Interviewer: A proline, the first of an adjacent pair, sits in a loop beside the strands where this antibody Fv meets its target, FN3con.

The target sequence is: MHHHHHHLVPRGSPSPPGNLRVTDVTSTSVTLSWEPPPGPITGYRVEYREAGGEWKEVTVPGSETSYTVTGLKPGTEYEFRVRAVNGAGEGPPSSVSVTT

The starting Fv is: VH: EVQLQQSGAELVKPGASVKLSCTASGFTFTTQPIHWVKQRPEQGLEWIGRILPQHGGTKYDPKFQGKATITADTSSNTAYLQLSSLTSEDTAVYYCARFDYEGYWGQGTTLTVSS VL: DIVLTQSQKFMSTSVGDRVSVTCKASQNVGQDLAWYQQKPGQSPKALIYSAAYRASGVPDRFTGSGSGTDFTLTISNVQSEDLAEYFCQQVRNPPYTFGGGTKLEIK

Backbone model:
């Protein structure tokens, strides 16, 4: 098992999701929507954090183009990143930020 | 296409204030932090701070607190950097920028502080 | 504050060479590191994002590698238009600091 190979970018990995946007915000949740990048997509990684905090992640099926992150603190700024995943690997993220 | 269009060069006297602008297009302004960066030839690039336009929340490098004030107007998709109590140390090129996958930068605004 | 150190302020090379620009972070920044190119008289231009991903339109001869604290921008087959200053930036924690820059001269 090699723990250091995660920083290499495989050939044929997907482009970032298009038009990443916030479609709903409550005091404790944020709904993200995006457009799939070209080609077959097997999944997405949604990552989020408070500014300066540690990243948390959720895996979303490749058939989805939205996701609602819940359990967030009210009145708090969060950064969100979404990466597409295909058979070749994972791509670079698109990002947005919003305050609950 | 993403664009960050900055206001023109400024020549100002010591002790004055100046307000620089950065107008965004081609992306959703409210949910992308807009950053300000100072560049001097021998000092390199210095991050000043940023604003999230959706809420107006700001963060600053402590060395610019009291010097810089960042604001945004979501109706005009424009971010502003106000610099107060200008000295010769404030002479620099100032950039607005968006730090995501492609890292978009404005063209820069030259500020000259001279008596 | 996270300090980014680019230990080489100046590098001189020839067309066709391979050069490596290094960036060391004083704290772990994961993969939250970007590389920029600034040609004389121009604003910075993104080269590398998330330590290893090329920005759109950036030639394949530019590659980024590393994670945590040690990062490298490698330019293979250097071209005359690569005359520029190169700097890293961490986007992990504010203040989002920059390295001091590395000026590449082409013989």

How should I read the changes?

Designer: All structures and effects on binding are computed predictions, and none has been checked by experiment. H: marks the heavy chain, L: the light chain, and target residues have no prefix. Numbering is sequential along each chain.

Interviewer: In CDR-H1, H:T31 rests against V22 and shares a backbone hydrogen bond with S97. What does H:T31S do?

Designer: It ranks far lower than the start. The backbone bond survives, but the V22 contact goes, as does a distant salt bridge between L:R92 and E54. Threonine's methyl group probably helps seat the loop.

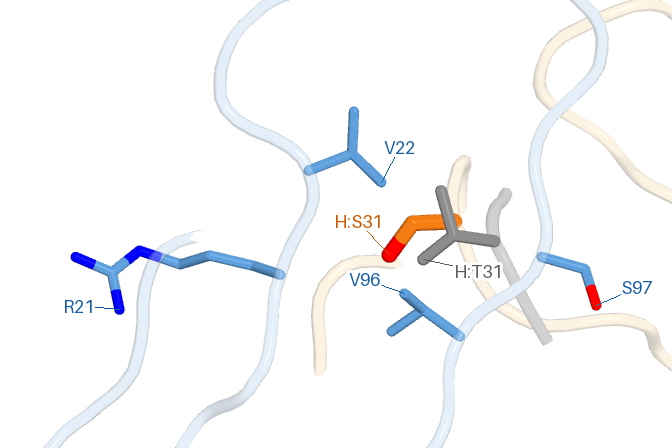
H:T31S near V22 and S97, with the old side chain gray, the new one orange and target residues blue. In every panel, a dashed line is a polar contact in that particular model; only those that persist from model to model count as bonds in the text.

Interviewer: L:Y53, in CDR-L2, touches V9, G91 and that proline, P92, and hydrogen-bonds to the E90 backbone. What about L:Y53D?

Designer: The design ranks far lower, with no reliable placement on the target. A small, charged aspartate is probably a poor cover for glycine and proline, especially near acidic E90.

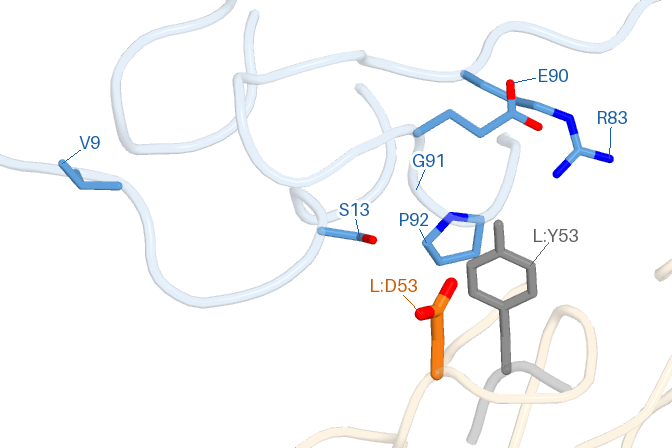
L:Y53D beside E90, G91 and P92.

Interviewer: H:H55 in CDR-H2 lies against T99. How does H:H55S fare?

Designer: It ranks higher and becomes the running best. Serine still touches T99. The smaller side chain may fit more easily at the strand's end, though the contacts alone don't explain the gain.

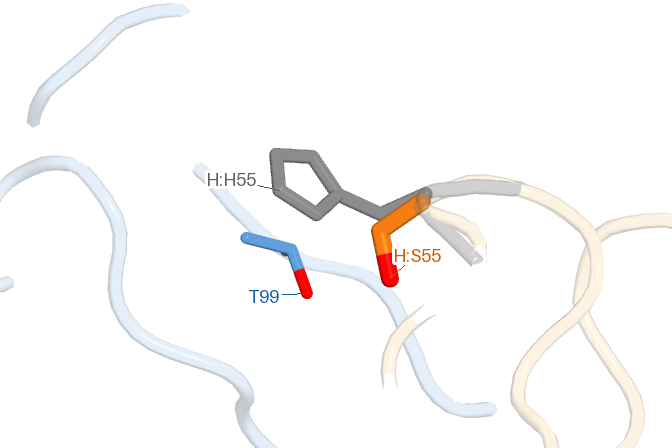
H:H55S next to T99.

Interviewer: Back to L:Y53 and its patch around G91 and P92. What happens with L:Y53V?

Designer: That ranks far below the running best. Valine keeps only P92, the Fv shifts, and L:Y49 also settles against P92. Being nonpolar seems insufficient without the ring's reach.

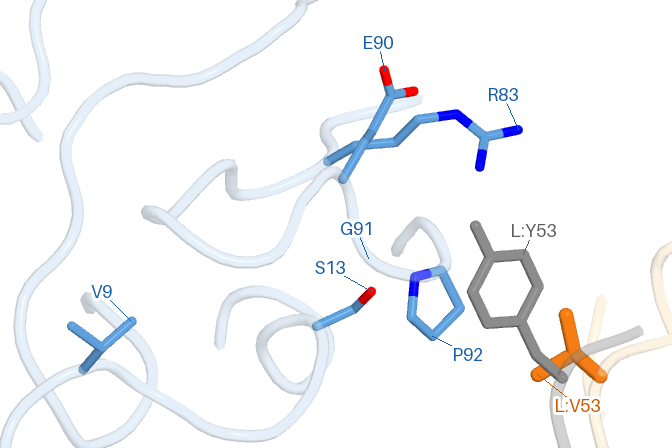
L:Y53V beside E90, G91 and P92.

Interviewer: H:L52 in CDR-H2 nestles against E77, S97 and V98, while L:V91 in CDR-L3 grazes R49. What if H:L52N and L:V91N come together?

Designer: The pair ranks far lower, and no convincing complex emerges. Losing leucine's nonpolar packing is a plausible cause, but either change could be responsible.

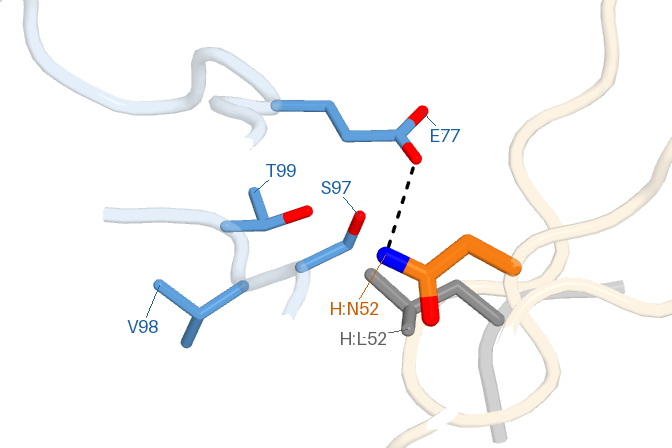
H:L52N among E77, S97 and V98.

Interviewer: Now H:L52F, at that same spot, with L:D32Y. The CDR-L1 aspartate forms a salt bridge with R81.

Designer: This design also ranks far lower, its placement uncertain. Phenylalanine may crowd the strands, and tyrosine cannot offer R81 an opposite charge. The two effects can't be separated.

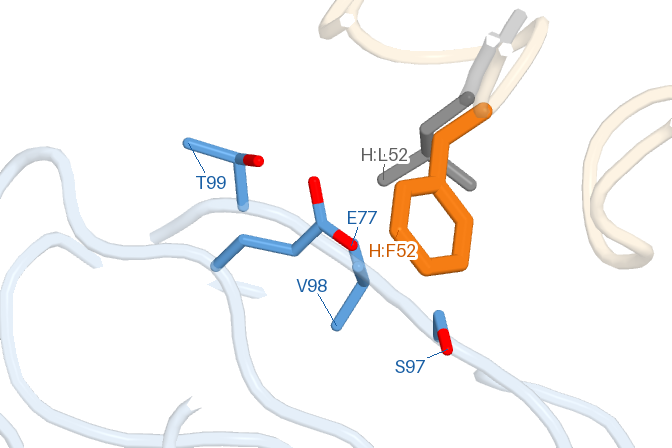
H:L52F laid onto the earlier design's pose, near E77, S97 and V98.

Interviewer: H:Y101 in CDR-H3 leans on P16 and P92. Where does H:Y101S land?

Designer: About level, so the running best stands. Serine only brushes P93, but L:Y49 meets P92, and new hydrogen bonds involving backbone link H:D100 with S95 and L:Y53 with G91. These may offset the lost ring.

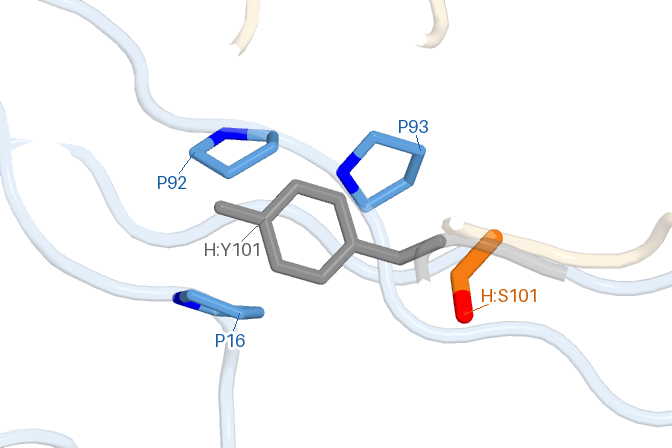
H:Y101S near P16, P92 and P93.

Interviewer: Suppose that tyrosine gives way through H:Y101I, alongside H:P33S. The CDR-H1 proline sits against S97.

Designer: The ranking is essentially unchanged, and neither is kept. H:S33 has no lasting contact, while isoleucine reaches R81, P93 and S95, and L:Y49 again finds P92. Gains and losses may cancel.

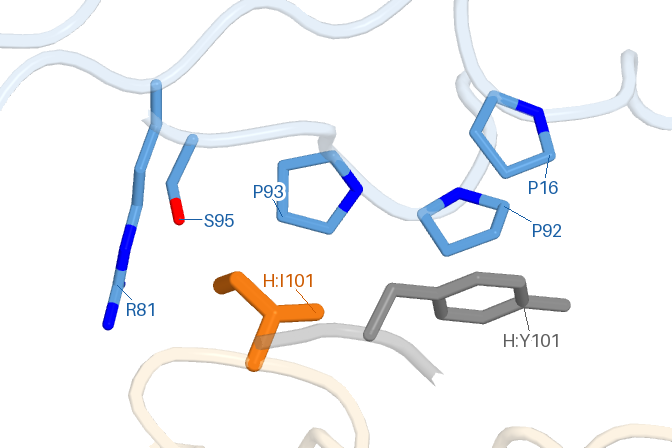
H:Y101I among R81, P93 and S95.

Interviewer: What about H:Y101D with L:Y53F, replacing the tyrosine on P16 and P92 and the one bonded to the E90 backbone?

Designer: Together they rank higher, and both join H:H55S in the running best. The Fv shifts. H:D101 lies against S94 and S95, hydrogen-bonding to the side chain and backbone of S95. L:F53 covers G91 and P92, and L:Y49 meets P92, although H:D100 now sits near the like-charged E79. Polar pairing with the strand plus a retained ring may explain the gain, but neither change earns the credit alone.

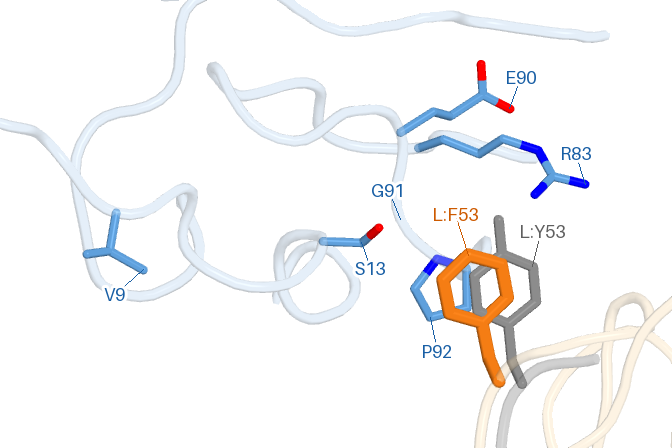
L:Y53F beside G91 and P92.

Interviewer: In this arrangement H:T31 touches V96 and keeps its backbone bond to S97, and L:S50 in CDR-L2 hydrogen-bonds to R83. How do H:T31S and L:S50R do?

Designer: They rank far lower, leaving no dependable pose. An arginine facing R81 and R83 may be repelled, but H:T31S was already costly by itself, so the arginine's share is unclear.

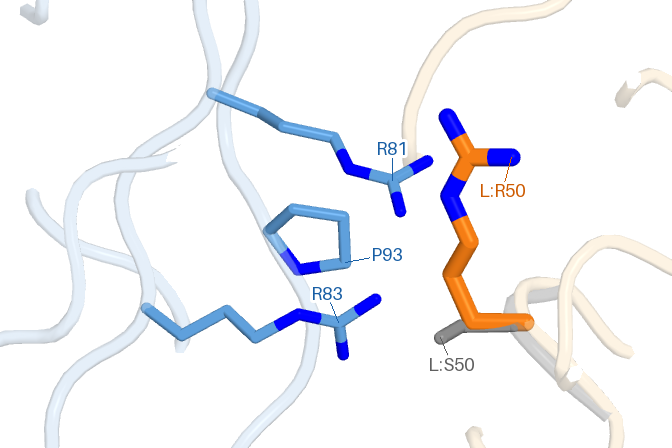
L:S50R laid onto the earlier design's pose, near R81, R83 and P93.

Interviewer: Next, H:L52N with L:Y49F. The leucine still touches E77, S97 and V98, and the framework tyrosine lies on P92 and P93.

Designer: This ranks far below the running best, and the complex is poorly defined. H:L52N is common to two such results, which casts suspicion on it, though it never appears alone.

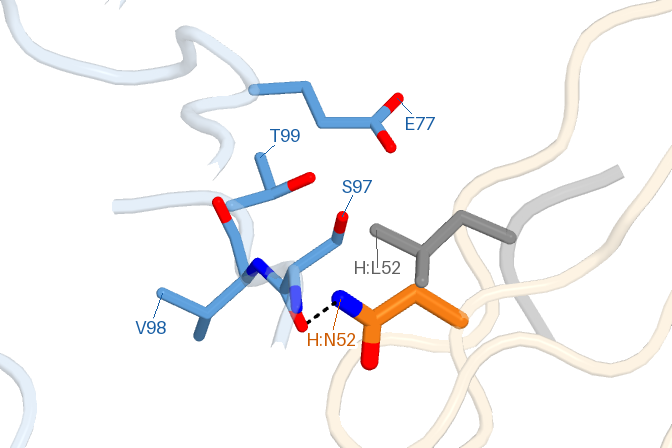
H:L52N near E77, S97 and V98.

Interviewer: In CDR-L3, L:R92 has a backbone hydrogen bond with R49, and L:Y96 lightly touches R49 and E79. What comes of L:R92D with L:Y96I?

Designer: The design ranks lower. Aspartate keeps the bond and adds a salt bridge with R49, and L:F53 reaches V9. But isoleucine makes no consistent contact, H:D101 loses its packing on S94 and S95, and L:S50 releases R83. Those losses apparently outweigh the new charge pair.

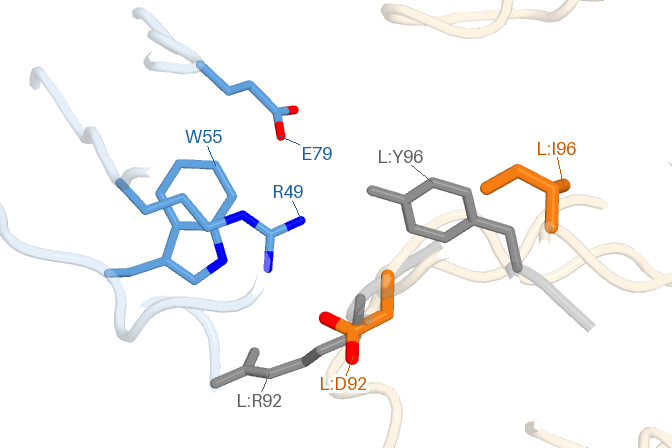
L:R92D and L:Y96I near R49, W55 and E79.

Interviewer: H:D101 touches S94 and hydrogen-bonds to S95. What does H:D101E do?

Designer: It ranks lower. Glutamate retains only the S94 contact, and the bond from L:S50 to R83 disappears, even as H:D100 moves clear of E79. The charge is the same, so the extra length probably spoils the hydrogen-bond geometry.

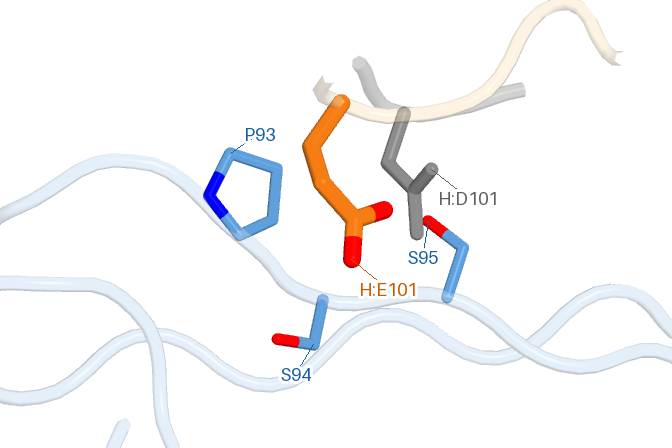
H:D101E beside S94 and S95.

Interviewer: And L:S50Y, replacing the serine that bonds to R83?

Designer: It roughly ties with the running best and isn't carried forward. Tyrosine keeps a bond to R83 and adds packing against R83, P92 and P93, while H:D100 leaves E79. However, H:D101 loses S94 and its bond to the S95 backbone, so it looks like an even trade.

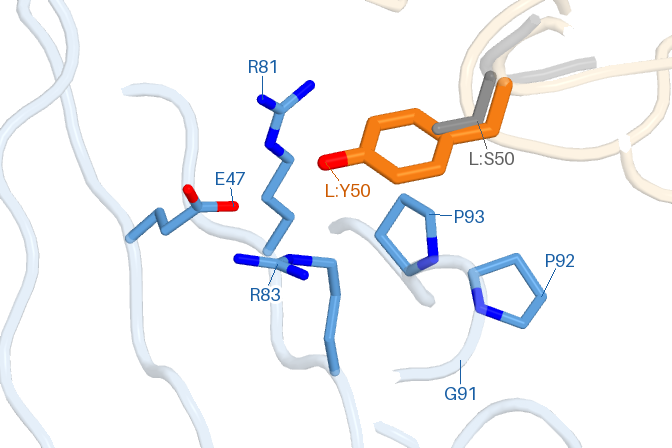
L:S50Y among R83, P92 and P93.

Interviewer: L:Y49 spans the prolines P92 and P93. How does L:Y49Q compare?

Designer: It ranks lower. Glutamine finds no stable contact, and H:D101 loses its hydrogen bonds to S95. L:F53 picks up E90 and H:D100 parts from E79, evidently without compensating. The ring probably steadies the neighbouring interface as well as covering the prolines.

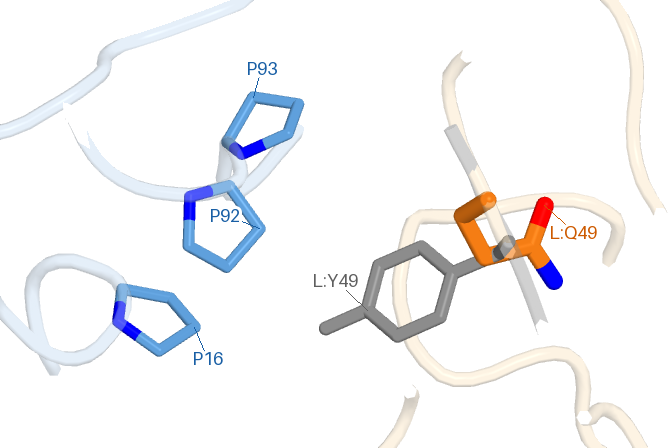
L:Y49Q near P92 and P93.

Interviewer: L:F53 lies over G91 and P92. What about L:F53I?

Designer: The design ranks far lower, with no trustworthy pose. As with valine, a branched side chain seems unable to replace a flat ring here.

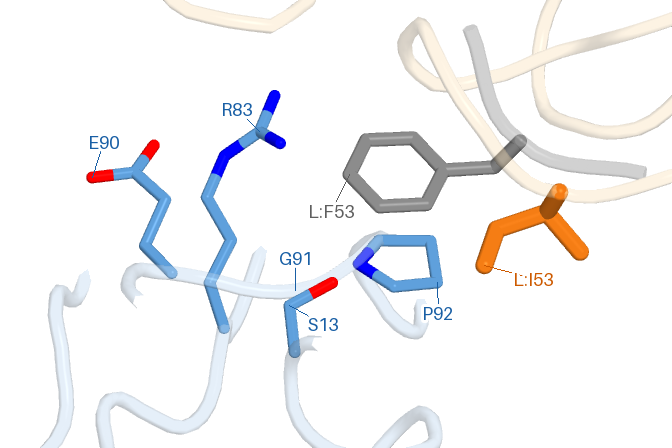
L:F53I beside G91 and P92.

Interviewer: So which design is best overall?

Designer: The one carrying H:H55S, H:Y101D and L:Y53F. It ranks far higher than the start, and its interface is predicted with confidence. In that model, H:S55 also hydrogen-bonds to T99.

Its sequence is: VH: EVQLQQSGAELVKPGASVKLSCTASGFTFTTQPIHWVKQRPEQGLEWIGRILPQSGGTKYDPKFQGKATITADTSSNTAYLQLSSLTSEDTAVYYCARFDDEGYWGQGTTLTVSS VL: DIVLTQSQKFMSTSVGDRVSVTCKASQNVGQDLAWYQQKPGQSPKALIYSAAFRASGVPDRFTGSGSGTDFTLTISNVQSEDLAEYFCQQVRNPPYTFGGGTKLEIK

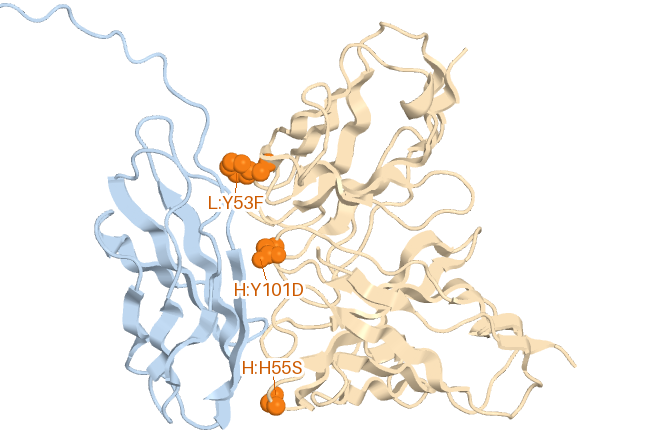
The final complex, with the target pale blue, the binder pale orange and side chains that differ from the start as orange spheres.

Interviewer: What does this target want from a binder?

Designer: The predictions favor aromatic rings over the loop from G91 to P93, supplied by L:F53 and L:Y49. Along the strand from S94 to T99, they favor a close fit: threonine at H:31 against V96 and S97, a small serine at H:55, and aspartate rather than glutamate at H:101. Leucine at H:52 looks worth keeping, although it is only ever changed in pairs.

Around these, the model pairs H:R50 with E77 and L:D32 with R81, while serine or tyrosine at L:50 can hydrogen-bond to R83.

The predictions argue against aspartate or branched aliphatic residues at L:53, glutamine at L:49 and serine at H:31, and less firmly against arginine facing R81 and R83. They also suggest judging any new contact by what it costs elsewhere, particularly at S95.